# A minibinder at the strand edge of a PepSY domain-containing protein

The starting design is an 87-residue minibinder that lies against a strand and a neighboring helix of a PepSY domain-containing protein from *Neisseria animalis*. All structures and binding outcomes here are computed, not measured.

Target: MAKTKTLMLTGILALFANGTLAADLPAEIYQPAQAQTIKAEKQNDNEFEYKAELPARSISVSALAEKVTAHAQKQGFLSAKSEIKRDEADLEFKRGRQKLDISIDLEANGKIEYQADLDWEDDN

Starting binder: SLDYRLESLRVLSQTKEGGKTLYEIKAKISSPKETKEGILKIWSKSMAAAIDILYAVLDEGIAKAKKEGDASIIDKALKAAQEALNQ

The predicted pose of the binder on its target:
Amino acid sequence: MAKTKTLMLTGILALFANGTLAADLPAEIYQPAQAQTIKAEKQNDNEFEYKAELPARSISVSALAEKVTAHAQKQGFLSAKSEIKRDEADLEFKRGRQKLDISIDLEANGKIEYQADLDWEDDN
Amino acid sequence: SLDYRLESLRVLSQTKEGGKTLYEIKAKISSPKETKEGILKIWSKSMAAAIDILYAVLDEGIAKAKKEGDASIIDKALKAAQEALNQ
């Protein structure tokens, strides 16, 4: 039974009320300066999810994709997928047993939704 | 059908050389009947600039093909984008 042990911080809702765990973002995940965090939590022992919103006027989809790619490369990731549409981008990066999935979506309401999912394997 | 759309640009590789990077980008252009793909090699200072230029150029070619009823114009737009950006 080597499945992920869910040491969930059951206070995720309390985190946003208290603001204590919002600073626990993995270094692998690019945090844009203008981003408003919606979600930043460990999903299980092997997965962390970050979701944020940005004003669409602060950055374009392609520019955000560029910054995310540069950050991931600086962290030692290699690009596995870099698909960029007019109003969305889908990026994948890999570093050893780690996989970083990025979703960038420009919404009709004038906001960009930015999601990063960091997944890793601890077995060899 | 001439209802083509530039679906996506996929960055396949980048190679830095001096102050510029050579981007290899696959363009996917589709209609209900078929998908056209082209690989373009673009010198650019940034990935965002290369992407933005390609969307502008290829969107123009797609619009022209639809207006003139001639899908070969899309193939010409892919060739023209390659030639214009390789100066």
């Amino acid at each position: 039974m080597a499945k992920t042990k869910t040491l969930m911080l059951t206070g995720i809702l309390a985190l946003f009320a208290n603001g204590t765990l919002a600073a626990d973002l993995p270094a692998e995940i690019y945090q844009p300066a203008q981003a408003q965090t919606i979600k930043a939590e460990k999903q299980n022992d092997n997965e962390f999810e970050y979701k944020a919103e940005l004003p669409a006027r602060s950055i374009s989809v392609s520019a955000l994709a560029e910054k995310v790619t540069a950050h991931a490369q600086k962290q030692g990731f290699l690009s596995a997928k870099s698909e960029i549409k007019r109003d969305e981008a889908d990026l994948e990066f890999k570093r050893g047993r780690q996989k970083l999935d990025i979703s960038i979506d420009l919404e009709a309401n004038g906001k960009i939704e930015y999601q990063a999912d960091l997944d890793w394997e601890d077995d060899n | 059908s001439l209802d083509y759309r530039l679906e996506s640009l996929r960055v396949l590789s980048q190679t830095k050389e001096g102050g510029k990077t050579l981007y290899e980008i696959k363009a996917k252009i589709s209609s209900p009947k078929e998908t056209k793909e082209g690989i373009l090699k673009i010198w650019s200072k940034s990935m965002a600039a290369a992407i933005d230029i390609l969307y502008a150029v290829l969107d123009e070619g797609i619009a022209k093909a639809k207006k003139e009823g001639d899908a070969s114009i899309i193939d010409k737009a892919l060739k023209a984008a390659q030639e214009a950006l390789n100066q």

The binder's first strand pairs with the target strand through backbone hydrogen bonds, Leu9 to target Ile84 and Val11 to target Ser82. Alongside, binder Ser8 and Arg10 engage target Glu83. The binder's first helix sets Met47, Ala48 and Ile51 against a patch formed by target Ser62, Ala65, Glu66 and Ile84. Farther along that helix, Asp52 hydrogen-bonds to target Ser62, while Tyr55 and Asp59 meet the target loop containing Lys85 and Arg86.

Each variant is compared with the baseline, the best design so far.

## Q14N

Q14N, in the binder's first strand, makes predicted binding weaker. Gln14 only grazes target Gln73, and asparagine, with the same amide on a shorter chain, does likewise. These contacts do not explain the loss, and the starting design remains the baseline.

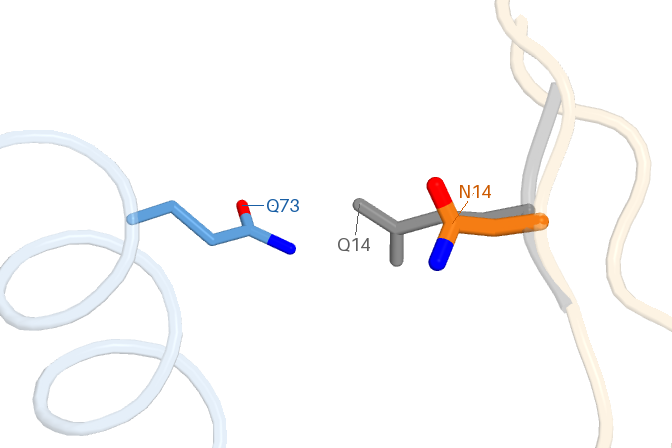
Q14N beside target Gln73, with the old side chain gray, the new one orange and target residues blue. Throughout, dashed lines are the polar contacts of just the one model drawn; the text goes by what most predictions agree on, which may be fewer bonds.

## D52H

With D52H in the binder helix, predicted binding is greatly reduced. Asp52 hydrogen-bonds to target Ser62, whereas the histidine variant cannot be placed reliably on the target. A compact carboxylate is a good partner for serine, and a bulkier, mostly neutral ring probably cannot reproduce its geometry. Asp52 stays.

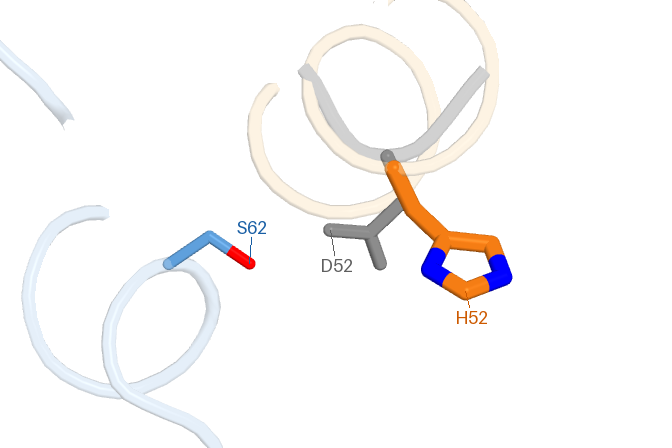
D52H with target Ser62.

## Q14H

Q14H is strongly disfavored by the calculation. Glutamine's light touch on target Gln73 gives way to an uncertain binding mode overall. The ring may fit poorly here, but so marginal a contact does not account for so large an effect. The substitution is dropped.

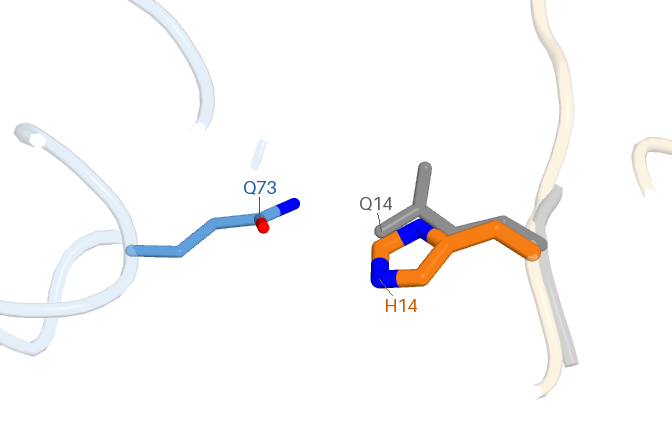
Q14H next to target Gln73.

## E7Q/I51H

The pair E7Q/I51H is far inferior by the score and is set aside. In the baseline, binder Glu7 only brushes target Lys85, while Ile51 rests against target Ser62 and Ile84. The variant yields no dependable complex. Placing polar histidine against a hydrophobic side chain is the likelier cause, although the two substitutions are not separated.

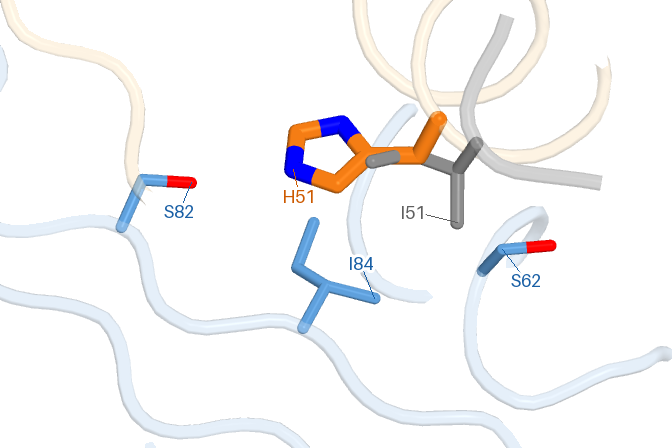
I51H among target Ser62, Ser82 and Ile84.

## M47A

Predicted binding is much weaker with M47A. Binder Met47 spans target Ala65 and Glu66 in the helix and Ile84 in the strand; with alanine, the binder has no well-defined placement. A methyl group presumably leaves the space between helix and strand unfilled. Methionine is retained.

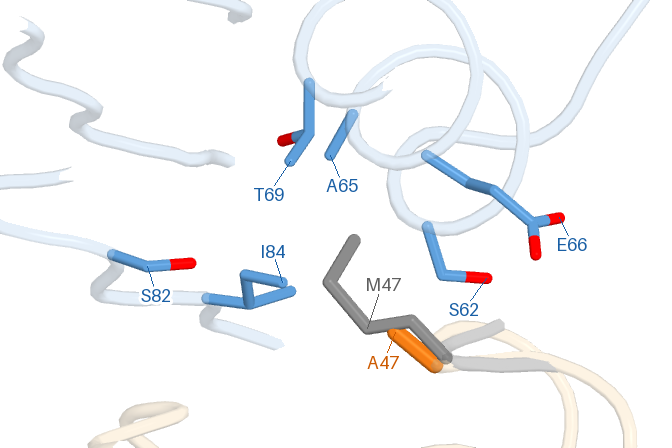
M47A, laid onto the baseline pose, with target Ser62, Ala65, Glu66, Thr69, Ser82 and Ile84.

## A48V/I51F

A48V/I51F enlarges two side chains on the binder helix, and predicted binding is sharply reduced. Ala48 sits against target Ser62 and Glu66, and Ile51 shares the Ser62 contact. The variant's position is unresolved, but one plausible reading is that extra bulk holds the helices apart. Either substitution could be responsible, and neither is kept.

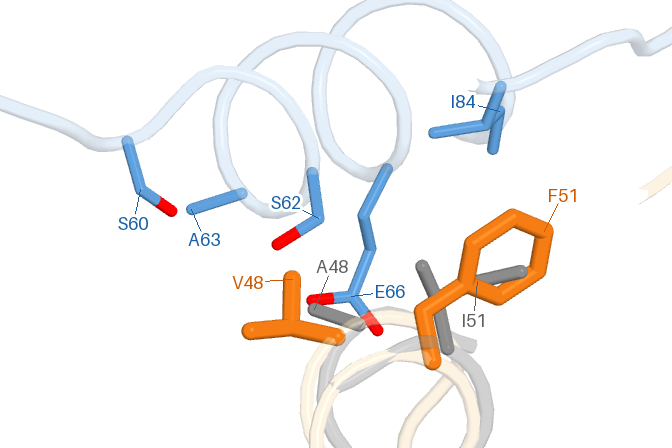
A48V/I51F, superimposed on the baseline pose, with target Ser60, Ser62, Ala63, Glu66 and Ile84.

## M47Y/I51L

The calculation heavily disfavors M47Y/I51L. Both original binder residues touch target Ile84, and their replacements give no trustworthy arrangement. Tyrosine is more rigid than methionine, and leucine branches at a different carbon from isoleucine. The patch therefore seems to need a particular shape as well as nonpolar surface, though the individual effects are unknown. The baseline stands.

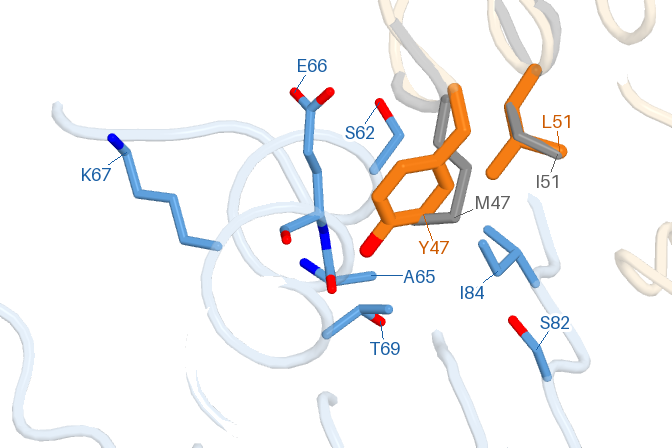
M47Y/I51L, laid onto the baseline pose, with target Ser62, Ala65, Glu66, Lys67, Thr69, Ser82 and Ile84.

## V11I

V11I adds one carbon to the binder strand, and predicted binding is stronger. Ile11 keeps valine's backbone hydrogen bond with target Ser82. New hydrogen bonds involving backbone appear elsewhere, from binder Leu6 to target Arg86 and from binder Ala48 to target Glu66. Isoleucine preserves the β-branching that suits a strand and may subtly reseat the whole binder. This variant becomes the baseline.

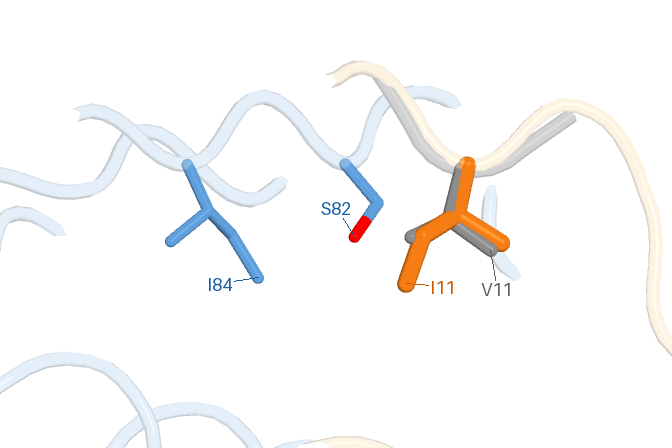
V11I with target Ser82 and Ile84.

## I51M

On the new baseline, I51M leaves predicted binding far weaker and is discarded. Isoleucine's fit against target Ser62 and Ile84 is replaced by no reliable docking at all. This variant isolates position 51, and since methionine is also hydrophobic, it suggests that isoleucine's compact, branched shape matters.

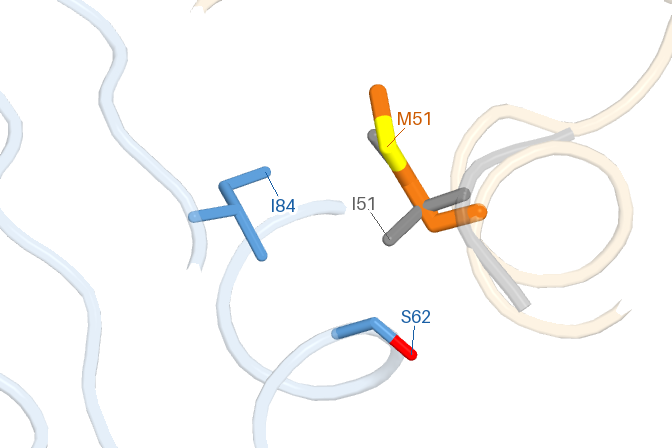
I51M beside target Ser62 and Ile84.

## L6Q/I51H

L6Q/I51H is strongly disfavored by the calculation and is not adopted. Binder Leu6 makes a backbone hydrogen bond to target Arg86 and Ile51 covers target Ile84, but the variant is too uncertain for either contact to be traced. Histidine at 51 is again suspect, though it is never tested alone.

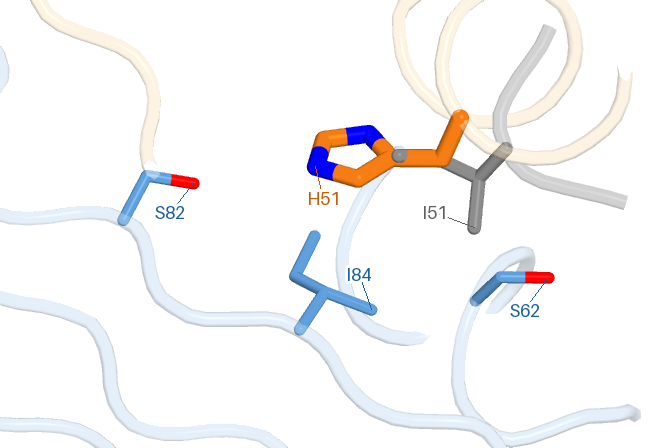
I51H with target Ser62, Ser82 and Ile84.

## Y55N

Predicted binding is greatly reduced by Y55N. Binder Tyr55 lies along target Lys85 and Arg86 and hydrogen-bonds to the backbone of target Ile84. The asparagine variant finds no settled position. Its short amide probably cannot replace the broad surface that a ring offers to those long side chains, and tyrosine stays.

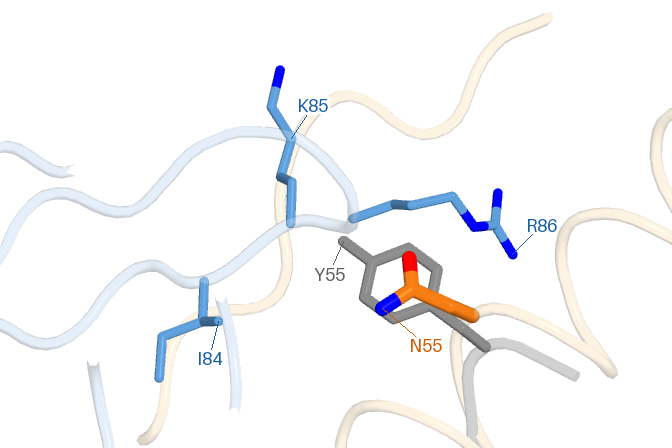
Y55N near target Ile84, Lys85 and Arg86.

## S8E/D59R

By the score, S8E/D59R is far inferior to the baseline. Binder Ser8 hydrogen-bonds to target Glu83 and also touches Lys85, while binder Asp59 forms a salt bridge with target Arg86. No credible complex emerges, but in the old arrangement each substitution would bring like charges together. Repulsion at either site could explain the result, and both are dropped.

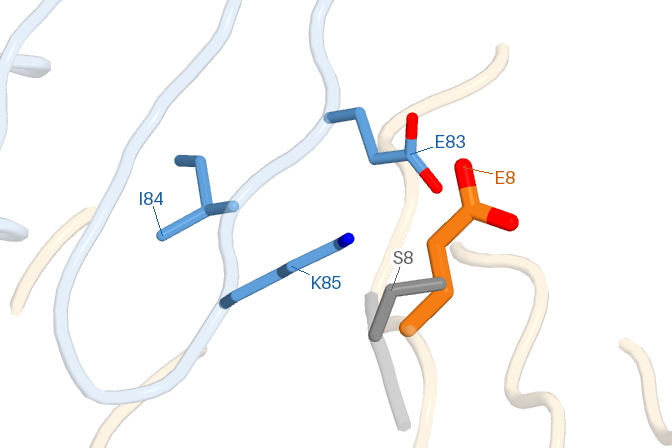
S8E, superimposed on the baseline pose, with target Glu83, Ile84 and Lys85.

## Y55Q/D59E

Y55Q/D59E gives much weaker predicted binding, so the baseline holds. Binder Tyr55 and Asp59 both engage target Arg86, and without them the binder's placement is doubtful. Glutamate keeps the charge but lengthens the reach, while glutamine removes the ring. Y55N suggests that losing the ring could suffice, although a cost from D59E cannot be excluded.

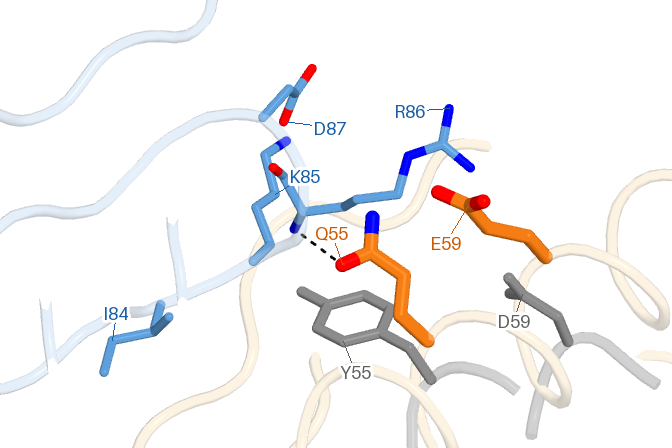
Y55Q/D59E with target Ile84, Lys85, Arg86 and Asp87.

## L9R

With L9R, predicted binding is severely reduced. Binder Leu9 pairs with target Ile84 through the backbone, a bond arginine could in principle keep, yet the variant cannot be positioned with confidence. A long cationic side chain may disturb local packing or sit badly near target Lys85 and Arg86. Leucine is retained.

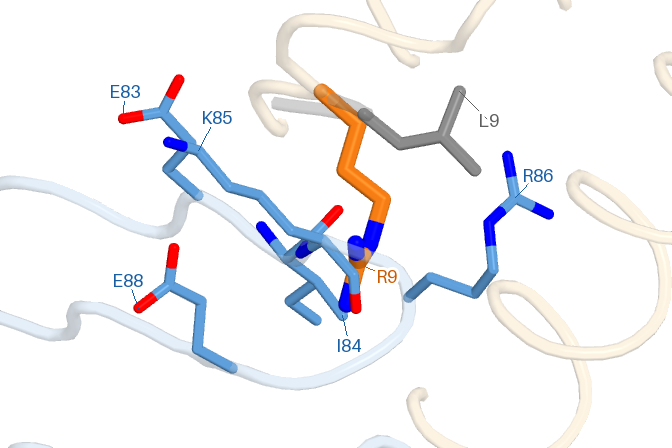
L9R, laid onto the baseline pose, with target Glu83, Ile84, Lys85, Arg86 and Glu88.

## R10E/Q14E

R10E/Q14E puts two acids on the binder strand, and predicted binding is improved. Arg10, salt-bridged to target Glu83 in the starting design, only skims target Lys81, Ser82 and Glu83 in the baseline; Glu10 lightly touches the latter two. Glu14 turns glancing contacts with target Thr69 and Gln73 into a hydrogen bond with Gln73. That bond may help, as may removing positive charge near Lys81, but the credit cannot be divided. Both substitutions join V11I in the baseline.

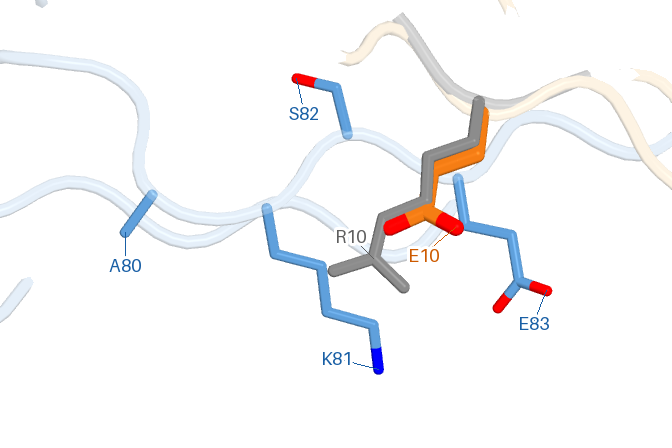
R10E alongside target Ala80, Lys81, Ser82 and Glu83.

## L6I/Y55F

L6I/Y55F leaves predicted binding essentially unchanged. Binder Leu6 now makes only faint contact with target Arg86, as does Ile6. Phe55 loses the hydrogen bond to the backbone of target Ile84 but still lies against Lys85 and Arg86. Taken with the asparagine and glutamine variants, this implies that the ring matters more than its hydroxyl. The pair is not carried forward.

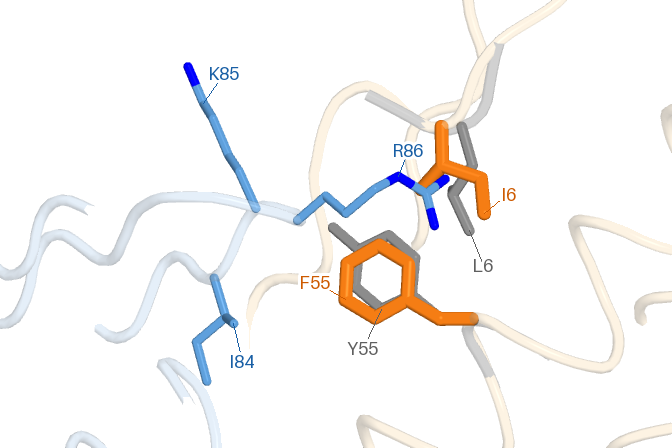
L6I/Y55F with target Ile84, Lys85 and Arg86.

## S8K

S8K is disfavored by the calculation. Binder Ser8 rests against target Glu83 and Lys85; lysine gains a salt bridge with Glu83 while still touching Lys85. However, binder Glu10 now lies close to the like-charged Glu83. That repulsion, or the proximity of two lysines, may outweigh the new bridge. Serine stays.

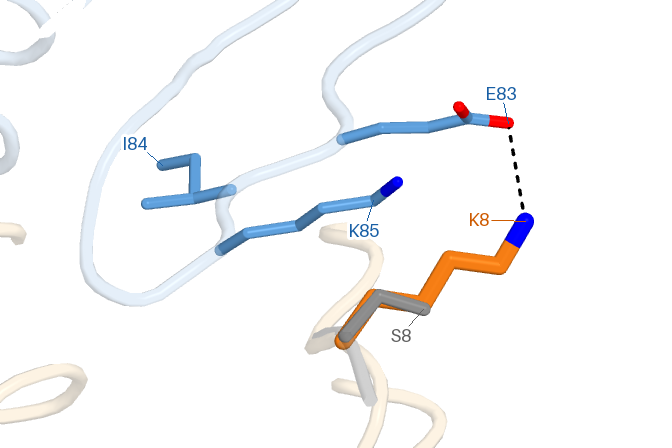
S8K beside target Glu83, Ile84 and Lys85.

## The final design: R10E/V11I/Q14E

The best design overall carries R10E/V11I/Q14E. Its predicted binding is much stronger than that of the starting design, and its interface is modelled with confidence.

Final binder: SLDYRLESLEILSETKEGGKTLYEIKAKISSPKETKEGILKIWSKSMAAAIDILYAVLDEGIAKAKKEGDASIIDKALKAAQEALNQ

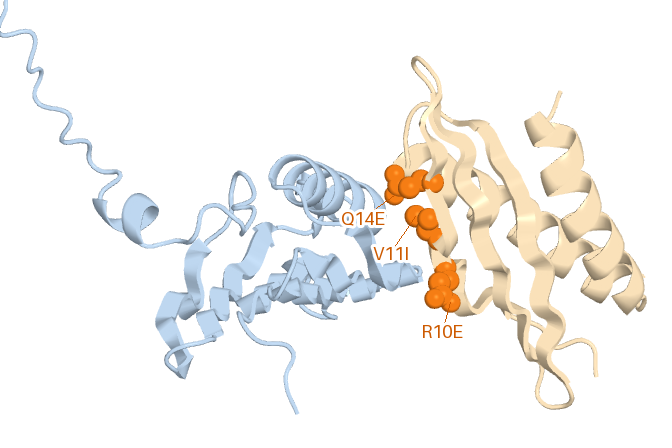
The final complex, with the target pale blue, the binder pale orange and the R10E/V11I/Q14E side chains as orange spheres.

## What the target asks of a binder

The predictions favor a binder strand that pairs with target Ser82 and Ile84, with leucine at 9, isoleucine at 11 and a small serine at 8. Glutamates at 10 and 14 are favored as a pair, the latter reaching target Gln73.

On the binder helix, they favor a long, flexible Met47, a small Ala48 and a β-branched Ile51 against the target's helix and Ile84. Asp52 supplies a hydrogen bond to target Ser62. An aromatic ring at 55 covers target Lys85 and Arg86, and Asp59 complements the charge of Arg86.

The calculations argue against reshaping the nonpolar cluster at 47, 48 and 51, even conservatively, and against removing the ring at 55. They also discourage histidine at 14 or 52, asparagine at 14, and positive charge at 8, 9 and possibly 59, near the target's basic loop.